Tuning a minibinder against a DUF393 protein

The target, a DUF393 domain-containing protein from Spartinivicinus: MDKIIIYYDAVCPSCQRDQQWFNHVIDKNKIEWCDINENKEALLKAGINPKEALTSLHIQLADGAIVNDIDAYIALLKLSPWLRVIAWVMNFKMIKHYLHIIYQKSVHERLKKSNRLP

The starting minibinder: NPEEEELEKLLRALLFELPRRFFRFLAKVVIAVEAIEEGDEEAEEEAIEAAQRALDLFFDAMSDVADVRRRRRQ

Predicted structure:
């Protein structure tokens, strides 16, 4: 396995925009997208709780490790040399903590408005 | 090559813009987190929207970098 697998919510419009953006800025040969709504068997094989896959981005690294939330975004940004510095800044404990808070609030409100809170 | 020179100038300008927009986004994140912790729902909503707009501007700059790199025939 030499690609990162991104488990994303293809029903969510903002997640679709994120996908388009990542496809634009990261080498497509390094990533593979997996819709969590159509591939529950794949989620279970990876050990990912389907409810948790709705509340944060999950990715599987080339070595099989599962990473989620802000750590998933950091790992994806590291795939581009131009974005590695940004990923390094995001990885500082306080910055990551603040990013996590706003990220979880934004996801919660999005799911609440679409009546998809797990 | 005038086309290559123009693309090089654009890339250099974008490299200055990336850190500026990223740190503006982080500043908005701090404001939003403070509003969330204070429980001020109106300030929270406004601050989250401001952070989203700042993030969108940062994403635009990163997309422009990717476009310039593609036009230079990587």
């Amino acid at each position: 396995m030499d690609k990162i697998i991104i488990y994303y919510d293809a029903v969510c419009p903002s997640c679709q925009r994120d996908q388009q953006w990542f496809n634009h800025v990261i080498d497509k040969n390094k990533i593979e997208w997996c819709d969590i709504n159509e591939n529950k068997e794949a989620l279970l094989k990876a050990g990912i709780n389907p409810k948790e896959a709705l509340t944060s981005l999950h990715i599987q690294l080339a070595d099989g490790a599962i990473v989620n939330d802000i750590d998933a975004y950091i790992a994806l940004l590291k795939l581009s040399p131009w974005l590695r510095v940004i990923a390094w800044v995001m990885n500082f404990k306080m910055i990551k903590h603040y990013l996590h808070i706003i990220y979880q609030k934004s996801v919660h409100e999005r799911l609440k408005k679409s009546n998809r809170l797990p | 090559n005038p086309e290559e020179e123009e693309l090089e100038k654009l890339l250099r300008a974008l490299l200055f813009e990336l850190p500026r927009r990223f740190f503006r986004f982080l500043a908005k994140v701090v404001i939003a987190v403070e509003a969330i912790e204070e429980g001020d729902e109106e300030a929270e909503e406004e601050a989250i929207e401001a952070a989203q707009r700042a993030l969108d501007l940062f994403f635009d700059a990163m997309s422009d970098v990717a476009d310039v790199r593609r036009r230079r025939r990587q």

The binder's two helices cover a helical, largely hydrophobic site that includes target W21, V25, W82, I86, Y98, L99 and I102, with polar H24 and K105 alongside. All structures and effects here are computed predictions for that interface, not measurements. Each step makes replacements in the baseline, the best binder so far.

Binder F58 rests against target I86. Does F58Y help or hurt?

Prediction: It hurts badly, and no reliable binding arrangement emerges. The added hydroxyl may be unwelcome in these greasy surroundings.

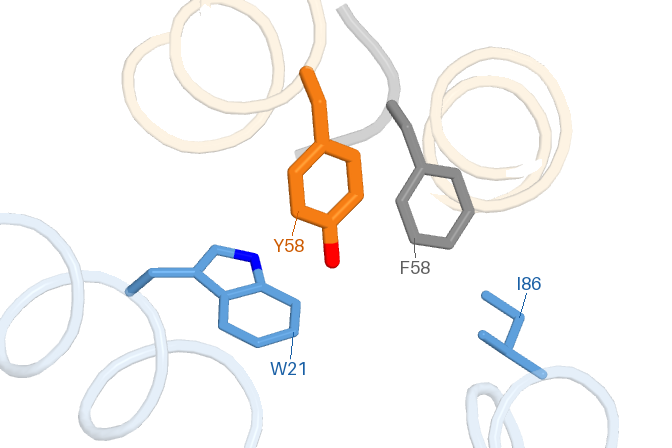
F58Y near target W21 and I86, with the old side chain gray, the new one orange and target residues blue. Dashes in these pictures mark polar contacts in a single prediction; the discussion ignores those that don't recur across predictions.

Binder Q52 has no lasting partner, S63 hydrogen-bonds to target W21, and A66 touches target V25. Would Q52H+S63V+A66Y outcompete the baseline?

Prediction: Yes, plausibly, and it becomes the baseline. H52 hydrogen-bonds to target S106, and V63 lies against target W21 and H24. Y66 meets target V25 and W82 and hydrogen-bonds to S80. The gain cannot be assigned to any one replacement.

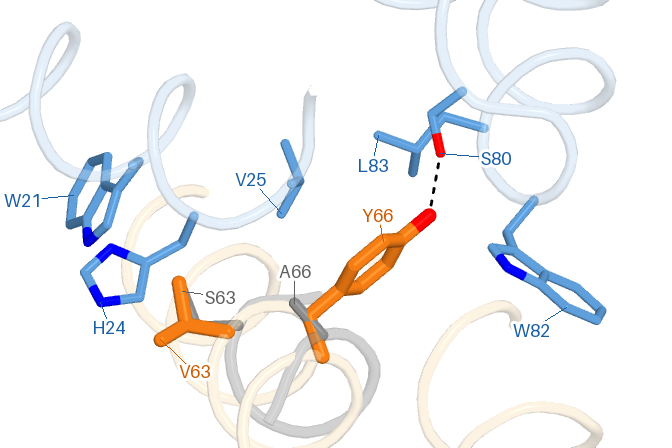
A66Y and S63V near target W21, H24, V25, S80 and W82.

In this new baseline, F58 still touches target I86. Which way does predicted affinity move with F58Y?

Prediction: Downward. Y58 settles against target L83 and I86, but burying a hydroxyl among these nonpolar side chains probably carries a cost.

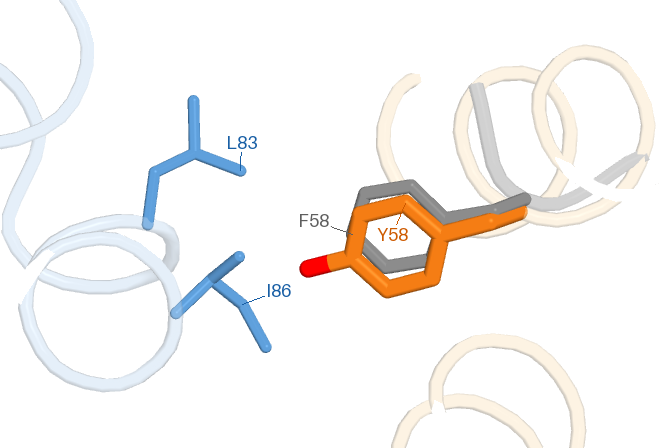
F58Y beside target L83 and I86.

Binder E44 forms a salt bridge with target K105, I48 touches target I102 and K105, and D60 has no regular partner. Any binding penalty from E44P+I48K+D60A?

Prediction: Yes, a large one. K48 keeps target I102 and pairs with E109, but P44 and A60 engage nothing, and binder H52 loses its hydrogen bond. The lost K105 bridge and a helix-straining proline are both plausible causes.

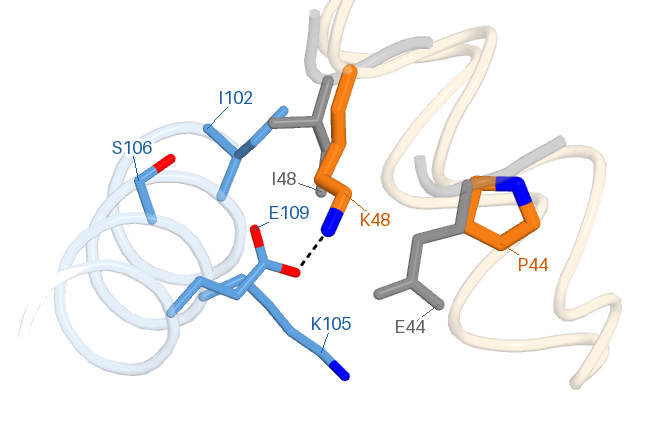
I48K and E44P near target I102, K105, S106 and E109.

Binder H52 bonds to target S106, Y66 contacts target V25, S80 and W82, and D67 grazes target H24. Does H52Q+Y66W+D67P help or hurt?

Prediction: It hurts. W66 keeps target V25 and W82 and hydrogen-bonds to the V25 backbone, while Q52 and P67 lack partners. Losing the S106 bond or putting proline in the helix could be responsible.

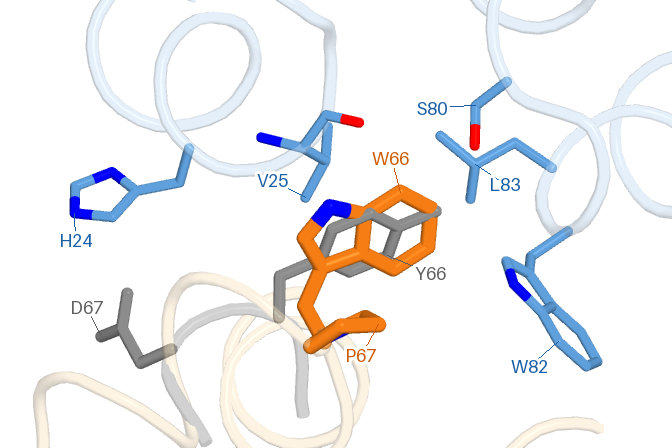
Y66W and D67P near target H24, V25, S80 and W82.

Binder E46 makes no lasting contact with the target. Would E46R outcompete the baseline?

Prediction: Plausibly not; they look evenly matched. R46 finds no partner either, which likely explains why reversing the charge matters so little.

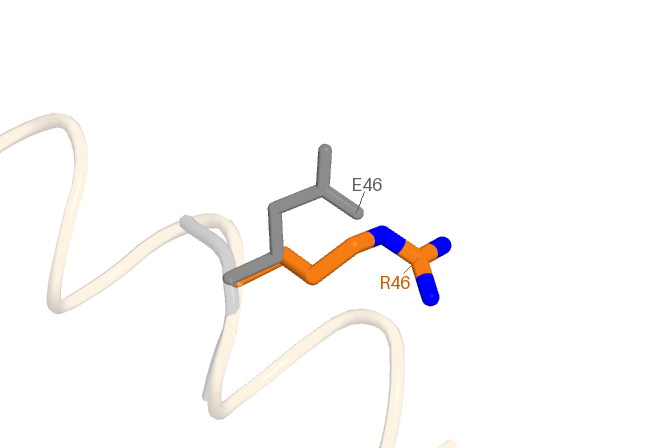
E46R, with no target residue near enough to draw.

Binder F25 lies against target L99, D67 grazes target H24, and R69 leans on target W82. Where does predicted affinity go with F25Y+D67L+R69K?

Prediction: Nowhere much, so the baseline stays. Y25 and K69 keep the same partners, and L67 has none. Retaining a ring at 25 and a long, positive side chain at 69 probably preserves the fit.

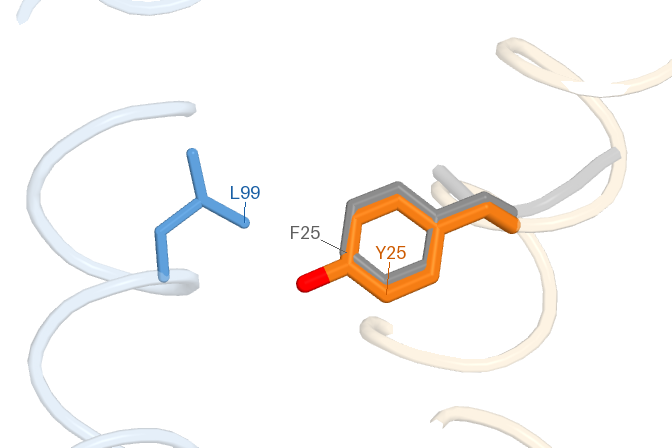
F25Y beside target L99.

Binder F59 sits against target W21. Any binding penalty from F59I?

Prediction: None, and no bonus either. I59 also meets target W21, suggesting that this hydrophobic contact does not require a ring.

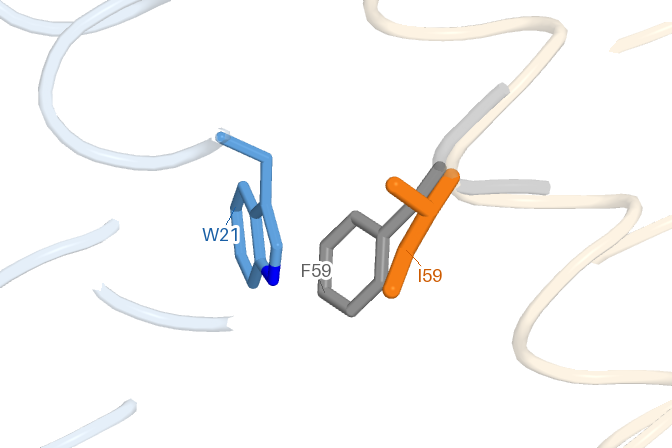
F59I beside target W21.

Binder F25 touches target L99, F59 touches target W21, and V63 touches target W21 and H24. Does F25N+F59L+V63Q help or hurt?

Prediction: It hurts greatly, leaving the binder's placement uncertain. Two hydrophobic contact residues turn polar, a likelier cause than the conservative leucine, though the effects are not separated.

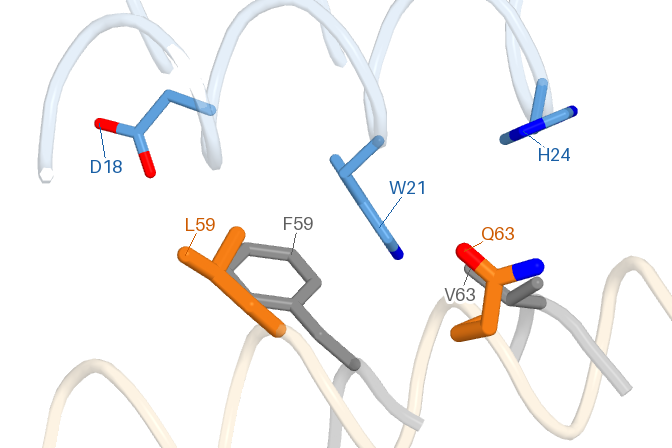
F59L and V63Q near target D18, W21 and H24.

Binder F59 again starts against target W21. Would F59W outcompete the baseline?

Prediction: Plausibly not; the two come out about level. W59 reaches target W21, F22, V25 and L77, yet the wider contact brings no clear gain. The position seems to accept hydrophobic side chains of quite different sizes.

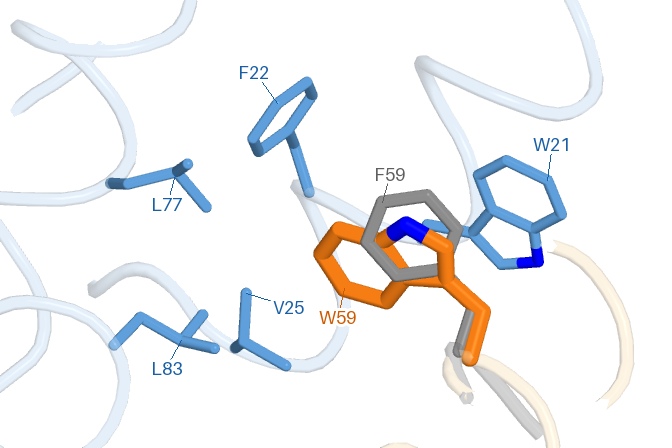
F59W among target W21, F22, V25, L77 and L83.

Binder L14, A32 and F58 touch target W82, I102 and I86, respectively. Which way does predicted affinity move with L14M+A32D+F58E?

Prediction: Sharply downward, with no dependable model of the complex. D32 and E58 would press negative charges against hydrophobic residues, where giving up their surrounding water is probably costly.

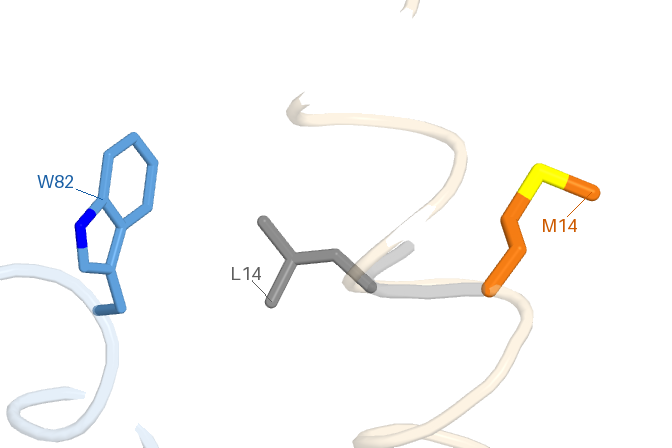
L14M near target W82, with the variant laid onto the earlier design's pose.

Binder F22 nestles among target I86, V89 and M90. Any binding penalty from F22M?

Prediction: Yes, a heavy one. M22 retains only target I86. Methionine is hydrophobic too, but its slim, flexible chain apparently cannot cover this patch as the broad ring does.

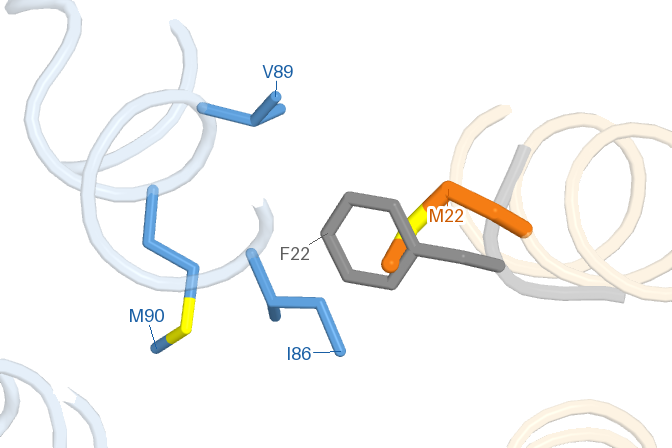
F22M near target I86, V89 and M90.

Binder I36 just brushes target I101, F59 touches target W21, and R69 rests on target W82. Does I36R+F59V+R69W help or hurt?

Prediction: It hurts severely, and the binder has no trustworthy placement. A new charge near target I101 and K105, a smaller residue at 59 or extra bulk at 69 might contribute, but no contacts are available to decide.

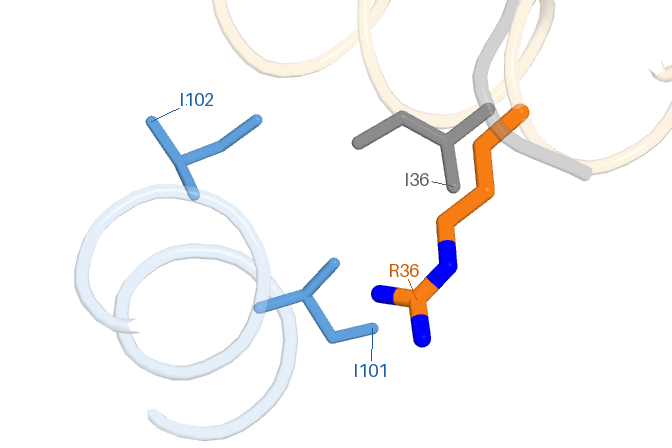
I36R near target I101 and I102, with the variant laid onto the earlier design's pose.

Binder F25 covers target L99. Would F25A outcompete the baseline?

Prediction: No, it would plausibly lose. A25 no longer reaches the target. Since tyrosine is tolerated here in a combined step, the position seems to need a large side chain to reach target L99.

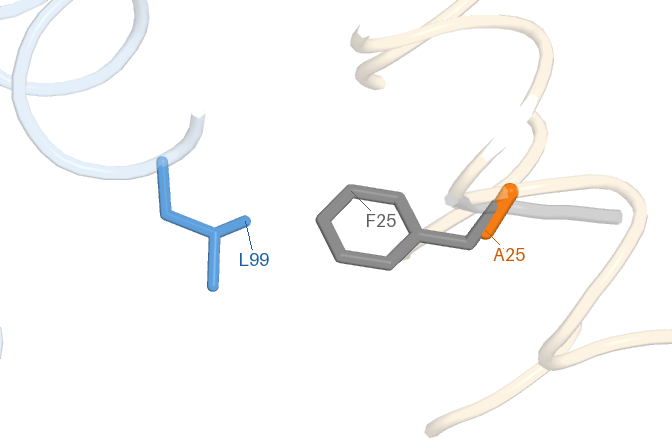
F25A near target L99.

Binder V30 touches target Y98. Where does predicted affinity go with V30Y?

Prediction: It stays about the same. Y30 keeps that partner, while binder L26 gains target I95 and binder D56 loses a salt bridge to target R17. There appears to be room for a ring, but no net reward.

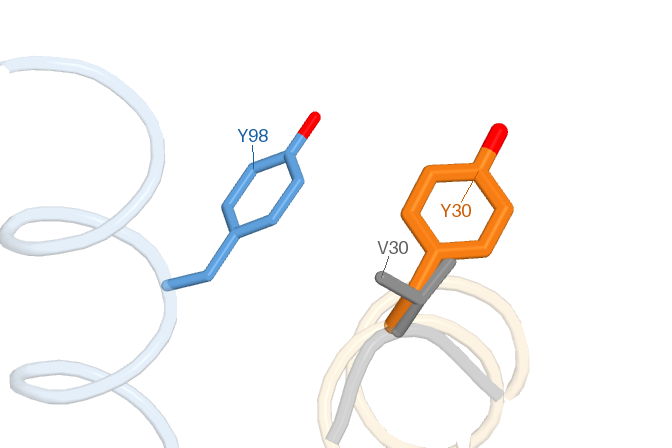
V30Y beside target Y98.

Binder P19, in the first helix, has no consistent target partner. Any binding penalty from P19F?

Prediction: None; it's a bonus, and this variant becomes the baseline. F19 lies against target V85 and I86, and binder L11, L15 and V65 meet target W82 as L14 leaves it. The ring probably extends the hydrophobic interface, and removing proline may also steady the helix.

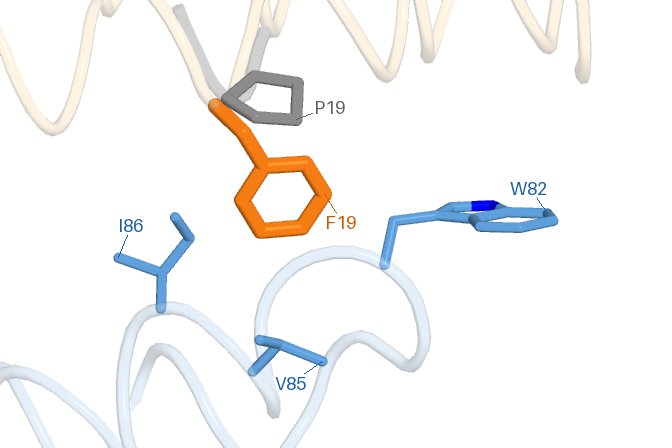
P19F near target W82, V85 and I86.

Binder Y66 now lies against target H24 and V25. Does Y66A help or hurt?

Prediction: It helps, and the replacement is kept. A66 touches target V25 and W82, binder L18 reaches target W82 as L11 and L15 leave it, and binder R70 hydrogen-bonds to the target H24 backbone. The small side chain may let the helix seat better. Restoring alanine also suggests that tyrosine was not the source of the earlier joint gain, though the baseline has changed since.

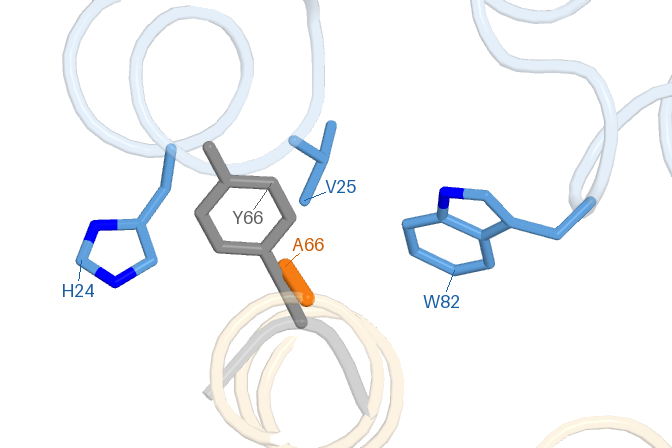
Y66A near target H24, V25 and W82.

The best design overall carries P19F+Q52H+S63V and is predicted to bind far better than the start, with a confidently modelled interface: NPEEEELEKLLRALLFELFRRFFRFLAKVVIAVEAIEEGDEEAEEEAIEAAHRALDLFFDAMVDVADVRRRRRQ

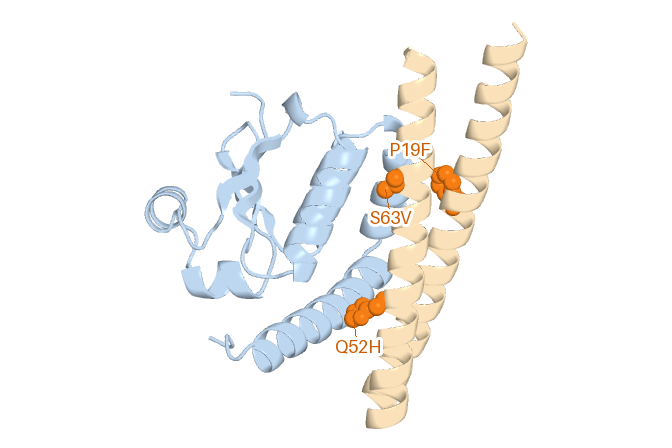
The final complex, with the target pale blue, the binder pale orange and side chains that differ from the start as orange spheres.

So what does this target want from a binder? The predictions favor a broad hydrophobic face built on phenylalanines: binder F19, F22 and F58 around target I86, with F22 also covering target V89 and M90, and a large ring at binder 25 for target L99. Binder V29, A32 and V33 continue that face toward target Y98 and I102. Binder 59 accepts isoleucine, phenylalanine or tryptophan against target W21, while 66 does better with alanine than tyrosine near target V25 and W82.

At the edges, the favored design pairs binder E44 with target K105, H52 with target S106, and V63 and R70 with target H24, though none of these is tested alone. The predictions argue against shrinking binder 22 or 25 and against a hydroxyl at 58. Less directly, from combined replacements, they discourage charged or polar residues on the hydrophobic face and new prolines in the helices.